The target is an AraC-family transcriptional regulator from Fulvivirga imtechensis. Its site combines a long strand, available for backbone pairing, with hydrophobic side chains from the surrounding helices.

Target sequence: MLTPGDSHSFSTMRYTKFHCIRFLPELFTQENNDTRSIFYQLKESISYHNRLSGMPLESLDERPLVIALIEQVLKESSLRSQQHELIIKSSIGLILQFLLRSVGRGRHDGGYGLSTNLTIDNMLNYVRFNITDNAKLTKKVMASFFNISPHYIGEYFKKHCGMSLRDYIVKCKLSHIERKMLNNNLSISQIAVELGFVDESHLCKFVKRCTGQSPTNYRKKLE

The starting design is a 64-residue minibinder: MSKKEDFDFSLFLPVETVEEDEEKPKKVKRKVVKISDVVEVETGVLESEELEEEMKGSLFLFPN

Predicted complex (target, then binder):
């Protein structure tokens, strides 16, 4: 009988603790004018960088503070001490200001906040940001962006992401198509144009290959 | 259906990533705390595949 005491990787799991703070639209119509102005600036900036993930606070200077502010909001909500409402409001205001500043830095740096440092997170962000531009999603162009050889980029991505780069691109494209399909004002032809497909026929072939259904039928299934 | 579709913004903040060598039979529950009529906070723990799915279509921050 072996004595327990050694770590074995066969049962190792990777877990991420997270906080997620969500805002309803009414926050920005029912609050004071300062919060509303911050919201519109942030919304405009985020719409410009909408497909980016993890970039606004990647600099790390503000990240620990934002985490602490969210934790303070939770604490004040639970304890409901004197002035807890004002403290919550102020903490949310600070979070929004740091987000606005971080998104602004990404815009100022060009490339809409994309980093050239080779990490899996930066590669995921690159794919999401460029999902409508197939020329930028080739291994050659991506490898040039991250300053590595094209032969290496595919192996790196699969090792750190767990799926091939091509499969991830397909998954992201399908996800974007699904979101566009939920918009009743967009035709299948308009979706093809917005997502960088040559025409509706190419979108149709893509959707059928991924789902087994025409775009029209697939759209009905999502509803 | 998903409450995420009702919000204008979801700021998702990975706090820390942990590799557990333990066999834990239960996932830590995701907990949603309603802060006000217009703000809520969710906390919890996600596996790597769940993390990737959660970060789609949302404004979020990655750990580095």
């Amino acid at each position: 009988m072996l004595t327990p005491g050694d770590s074995h990787s066969f049962s190792t799991m990777r877990y991420t603790k997270f906080h997620c703070i969500r805002f309803l639209p009414e926050l920005f119509t029912q609050e004071n004018n300062d919060t509303r102005s911050i919201f519109y600036q942030l919304k405009e900036s985020i719409s410009y960088h909408n497909r980016l993930s993890g970039m606004p606070l990647e600099s790390l200077d503000e990240r620990p503070l934002v985490i602490a502010l969210i934790e303070q909001v939770l604490k004040e909500s639970s304890l409901r001490s004197q002035q807890h409402e004002l403290i919550i409001k102020s903490s949310i205001g600070l979070i929004l200001q740091f987000l606005l500043r971080s998104v602004g830095r990404g815009r100022h740096d060009g490339g809409y906040g994309l980093s050239t440092n080779l990490t899996i997170d930066n590669m995921l962000n690159y794919v999401r940001f460029n999902i409508t531009d197939n020329a930028k999603l080739t291994k050659k162009v991506m490898a040039s962006f991250f300053n590595i050889s094209p032969h290496y980029i595919g192996e790196y991505f699969k090792k750190h992401c767990g799926m091939s780069l091509r499969d991830y691109i397909v998954k992201c494209k399908l996800s974007h198509i699904e979101r566009k399909m939920l918009n009743n004002n967009l035709s299948i032809s308009q979706i093809a144009v917005e997502l960088g497909f040559v025409d509706e026929s190419h979108l149709c072939k893509f959707v059928k290959r991924c789902t087994g259904q025409s775009p029209t039928n697939y759209r009905k299934k999502l509803e | 259906m998903s409450k995420k579709e009702d919000f204008d913004f979801s700021l998702f903040l990975p706090v820390e990533t942990v590799e557990e060598d333990e066999e834990k039979p239960k996932k830590v529950k995701r907990k949603v705390v309603k802060i006000s009529d217009v703000v809520e906070v969710e906390t919890g723990v996600l596996e790597s595949e769940e993390l990737e799915e959660e970060m789609k279509g949302s404004l979020f921050l990655f750990p580095n």

The binder's first and third strands flank the target strand running from Thr12 to Phe23. All structures here are models, and every statement about binding is a prediction drawn from them, not a measurement.

The first variant is Arg30→Val/Ser58→His. Binder Arg30, in the second strand, rests against target Phe18 near the like-charged Arg22, while loop residue Ser58 has no lasting contact. Predicted binding is about the same. Val30 loses touch with the target, and His58 forms a backbone hydrogen bond with target Gly54. Relieving the apparent repulsion brings no net benefit in this pairing, and the starting design remains the current lead.

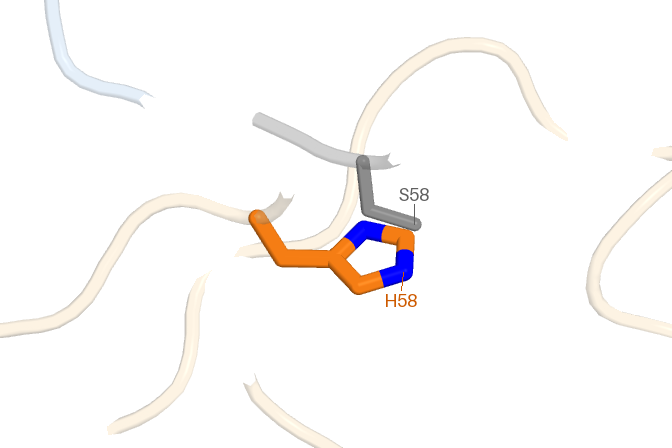
Ser58→His, with the old side chain gray and the new one orange; target residues, blue in close-ups, are too distant to appear here. In every panel, a dashed line is a polar contact in that particular model; only those that persist from model to model count as bonds in the text.

Val41→Ser changes a third-strand residue nestled among target Ile21, Ile70 and Leu74. Predicted affinity falls sharply. The variant cannot be placed reliably on the target, probably because a small polar side chain fills this hydrophobic space poorly and buries an unsatisfied hydroxyl.

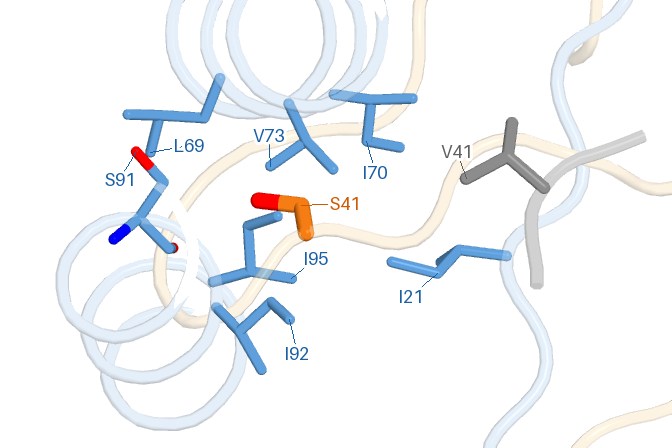
Val41→Ser, overlaid on the earlier pose, among target Ile21, Ile70, Val73 and Ile92.

In Val38→Ile/Glu53→Lys, the binder's loop valine bonds to the backbone of target Leu24 and touches Glu26 and Leu27; its helical glutamate has no stable partner. Predicted affinity holds level. Ile38 adds packing against target Leu24 while Lys53 stays free, so the extra bulk seems merely tolerated.

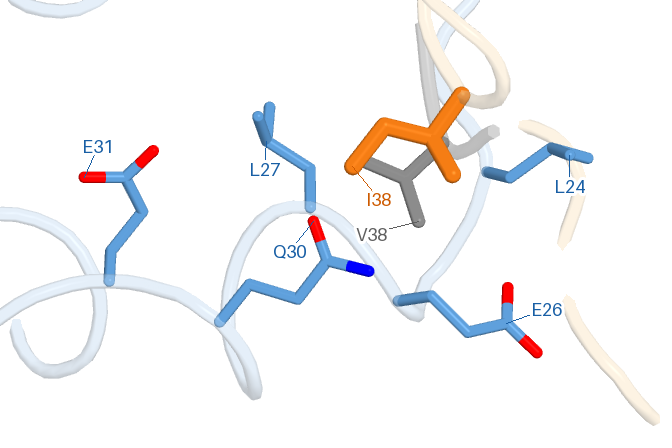
Val38→Ile beside target Leu24, Glu26 and Leu27.

Lys4→Glu/Phe62→Trp alters both terminal loops of the binder, where Lys4 lies near the positive target Arg22 and Phe62 grazes target Arg63. There is little change in predicted binding. Glu4 brushes target Pro25, Phe28 and Thr29, and Trp62 lies against target Ile46 and Asn50. These ends may be too mobile for such contacts to matter much.

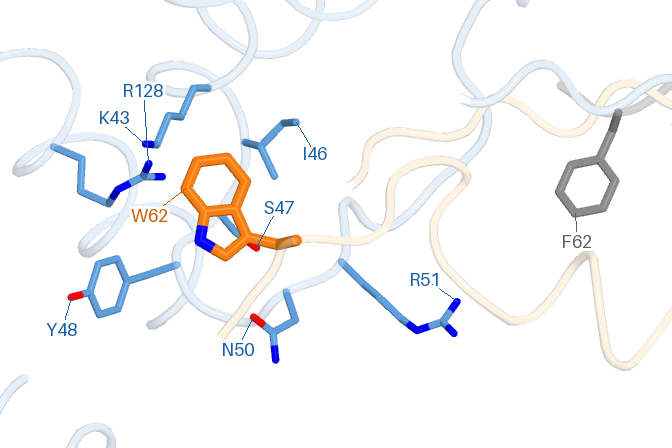
Phe62→Trp near target Ile46 and Asn50, with the old binder overlaid on the new pose.

Glu53→Gln/Phe62→Val neutralizes the binder's free helical glutamate and shrinks the residue skimming target Arg63. Predicted binding stays much as it was. Gln53 finds no partner, and Val62 hydrogen-bonds to target Arg63 through its backbone, suggesting that the ring is dispensable.

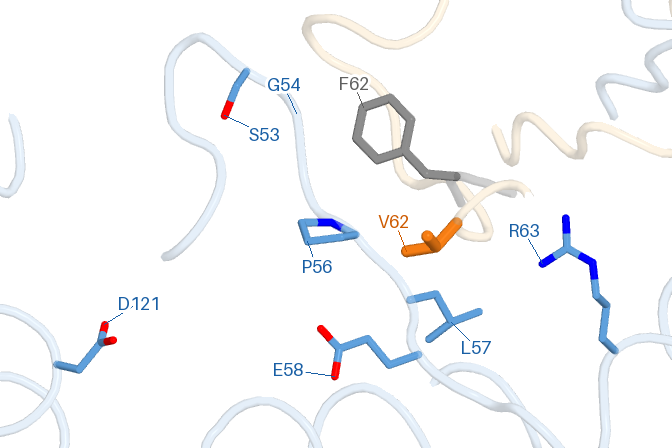
Phe62→Val near target Pro56, Leu57 and Arg63.

Glu47→Pro/Leu59→Ile changes the end of the binder's third strand, against target Tyr15, and a fourth-strand residue against target Ile46. Predicted binding is stronger, and this variant becomes the current lead. Both new residues keep those partners. Nearby, binder Ser48 gains backbone pairing with target Arg14, and binder Thr43 hydrogen-bonds to target Phe18 and His19, although binder Glu16 loses its salt bridge to target Lys17. Proline may stiffen the junction of strand and helix, and branched isoleucine suits a strand, but neither mutation can be credited alone.

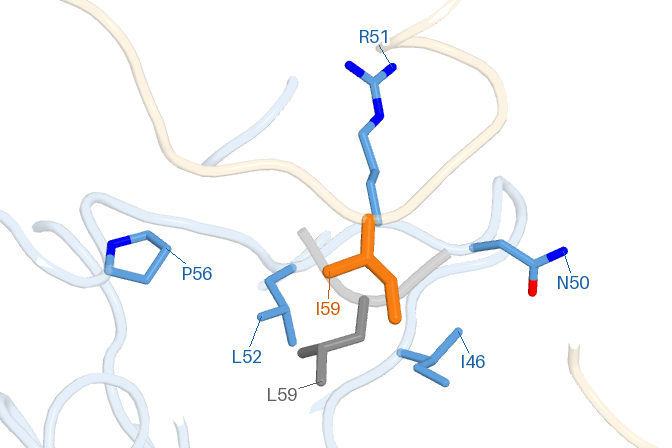
Leu59→Ile near target Ile46, Leu52 and Pro56.

Val18→Ala/Phe62→Leu trims a first-strand residue paired with the backbone of target Tyr15 and replaces the ring that grazes target Gly54 and Arg63. Against the current lead, predicted affinity is essentially unchanged. Ala18 keeps the pairing, which evidently needs little side chain. Leu62 settles against target Pro56 and Leu57 and adds backbone hydrogen bonds; the contacts do not explain why this brings no gain.

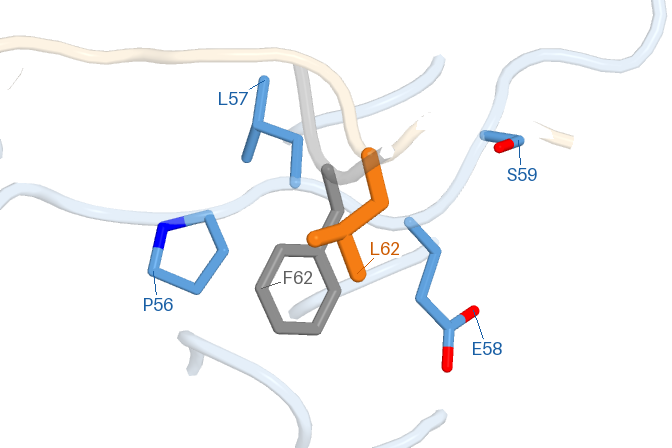
Phe62→Leu beside target Pro56, Leu57 and Ser59, with the old binder overlaid on the new pose.

Next is Leu11→Asp/Ile59→Val. Binder Leu11, in the first strand, meets target Ile21 through both backbone pairing and packing, and binder Ile59 touches target Ile46. Predicted binding is far weaker, and no dependable bound arrangement emerges. Burying aspartate's charge in hydrophobic surroundings is the likely cause, though the smaller Val59 may contribute.

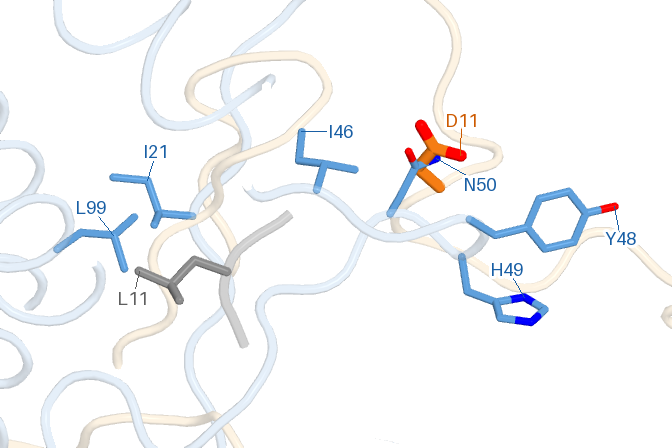
Leu11→Asp, overlaid on the earlier pose, near target Ile21, Ile46 and Leu99.

Phe12→Met/Ile35→Thr replaces a first-strand ring lying on target Phe18 and Cys20 and a second-strand side chain touching target Val73 and Ile88. The pair leaves predicted affinity about where it was. Met12 keeps the ring's partners, while Thr35 retains target Ile88 and hydrogen-bonds to Ser77. Having a partner for its hydroxyl may make threonine acceptable here.

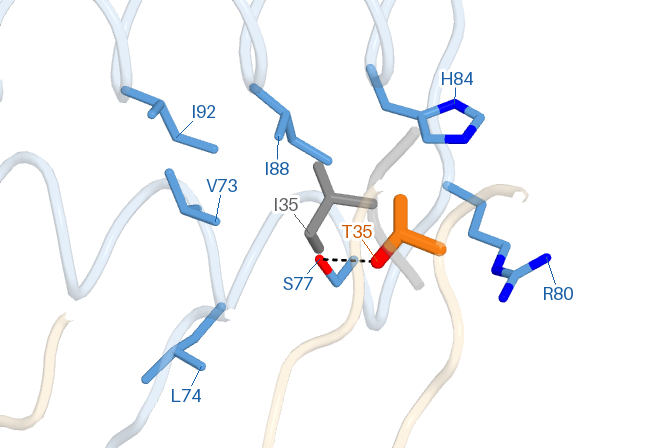
Ile35→Thr among target Val73, Ser77 and Ile88.

Glu5→Leu affects a binder loop position with no persistent contact. Predicted binding hardly moves. Leu5 only brushes target Leu24, presumably burying too little surface to help.

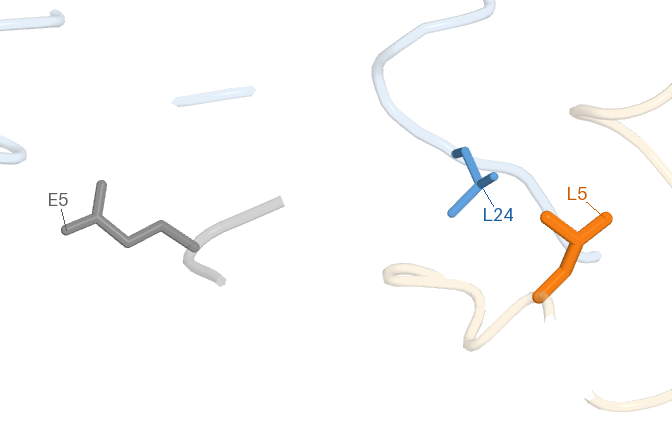
Glu5→Leu near target Leu24, with the old binder overlaid on the new pose.

Val15→Tyr enlarges a first-strand residue that pairs with target Lys17 and contacts Phe18, His19 and Ile67. Predicted affinity is similar. Tyrosine keeps the same partners, and binder Glu16 regains its salt bridge to target Lys17. The position appears to have room for a ring without rewarding it.

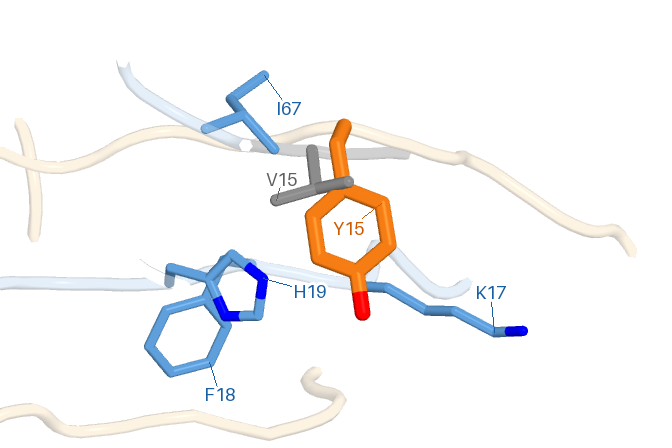
Val15→Tyr beside target Lys17, Phe18, His19 and Ile67.

Pro14→Leu removes a first-strand proline whose backbone hydrogen-bonds to target Arg63. Predicted affinity rises, and the mutation joins Pro47 and Ile59 in the current lead. Leu14 trades that bond for packing against target Thr16. Neighbouring contacts shift too: binder Phe9 reaches target Leu96, and binder Leu11 moves from target Ile21 to Ile70. Proline lacks an amide hydrogen and distorts strands, so replacing it probably lets this stretch seat better.

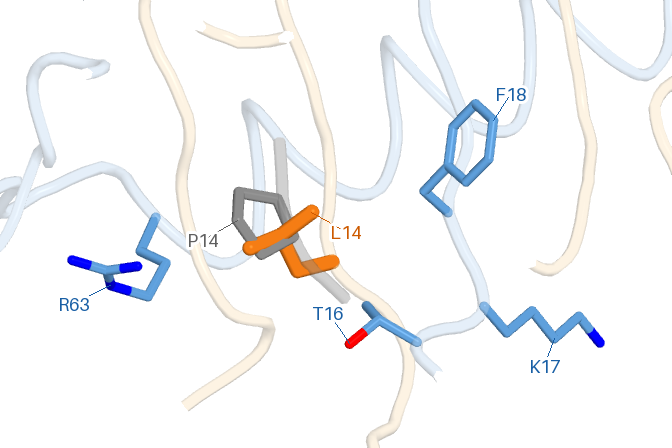
Pro14→Leu near target Thr16, Phe18 and Arg63.

Leu14→Gln/Glu42→Tyr changes the leucine on target Thr16 and a third-strand glutamate that touches target Phe18, pairs with Cys20 and forms a salt bridge with Arg22. The result is weaker predicted binding. Gln14 still meets target Thr16, and Tyr42 keeps the backbone pairing but lies against target Arg22 without the salt bridge. Binder Phe9 also loses target Leu42, Leu96 and Leu99. The missing charge, the more polar residue 14, or both could be responsible.

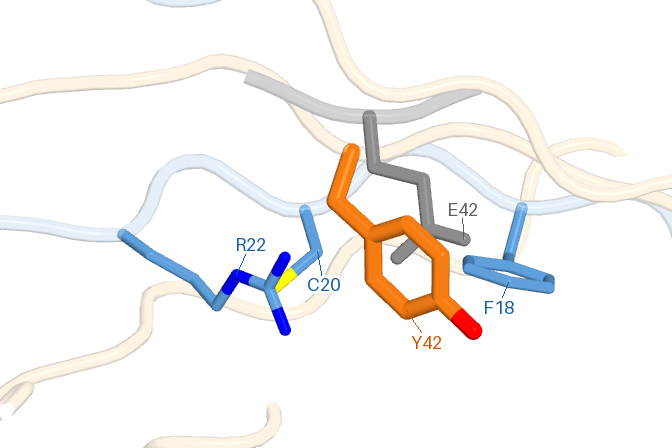
Glu42→Tyr beside target Phe18, Cys20 and Arg22, with the old binder overlaid on the new pose.

Phe9→Leu shrinks a first-strand residue that pairs with target Phe23 and sits among Phe39, Leu42, Ile46, Leu96 and Leu99. No clear shift in predicted affinity follows. Leu9 loses the target leucines but keeps the other contacts, which seem sufficient.

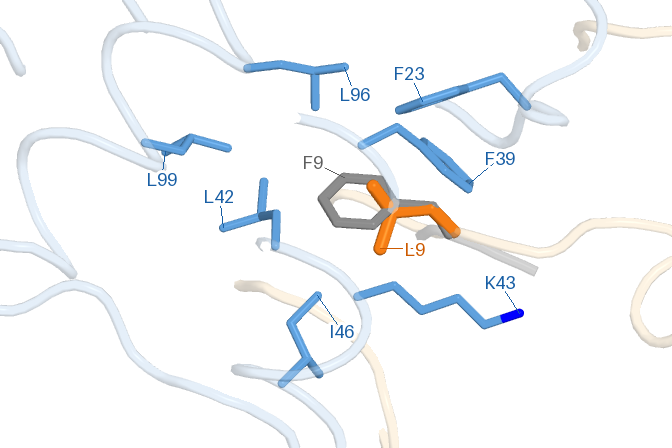
Phe9→Leu among target Phe23, Phe39, Leu42, Ile46, Leu96 and Leu99.

Val38→Asp puts a charge in the binder loop touching target Leu24, Glu26 and Leu27. Predicted binding is comparable to that of the current lead. Asp38 preserves the backbone bond to target Leu24 despite the like charge of nearby Glu26, perhaps because water can reach this loop.

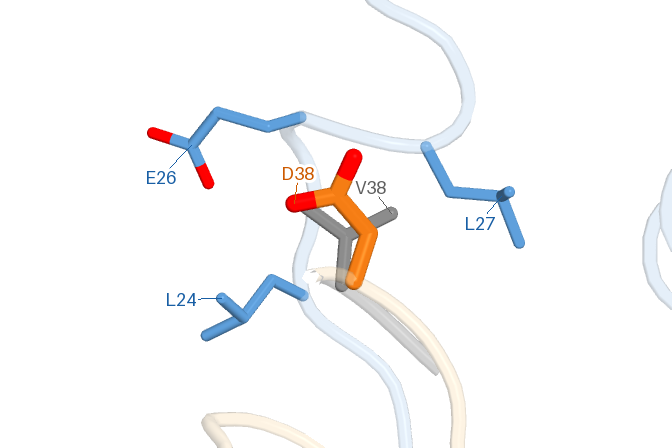
Val38→Asp beside target Leu24, Glu26 and Leu27.

The best design overall, with stronger predicted binding than the start, carries Pro14→Leu/Glu47→Pro/Leu59→Ile: MSKKEDFDFSLFLLVETVEEDEEKPKKVKRKVVKISDVVEVETGVLPSEELEEEMKGSIFLFPN

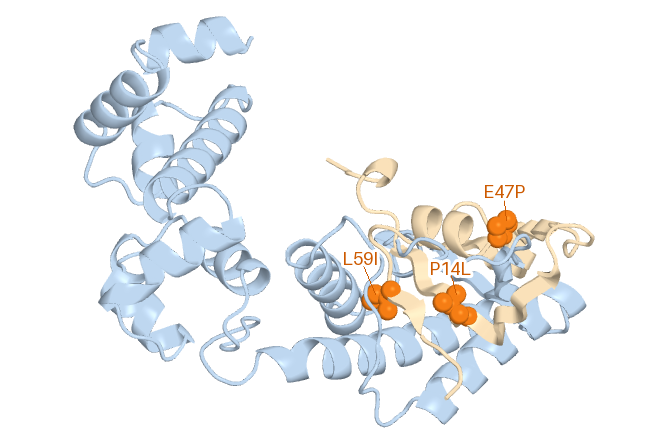
The final complex, with the target pale blue, the binder pale orange and the side chains of Pro14→Leu/Glu47→Pro/Leu59→Ile as orange spheres.

The predictions favor a binder that pairs along both edges of the target strand, using binder residues 9 to 20 on one side and 38 to 48 on the other. They prefer leucine to proline at binder position 14, within a strand, yet favor Pro47 at a strand's end when combined with Ile59. Binder positions 9, 11 and 41 face hydrophobic target surface and are best kept nonpolar, with either phenylalanine or leucine serving at 9. Binder Glu40 and Glu42 complement target Arg22 and look worth keeping, though neither is tested alone.

The main things to avoid are a small polar residue at binder position 41 and, on the evidence of a paired mutation, a negative charge at 11. Binder positions 12, 15, 18, 35 and 38 tolerate the substitutions tried, while extra contacts from the terminal loops bring no clear gain in predicted affinity.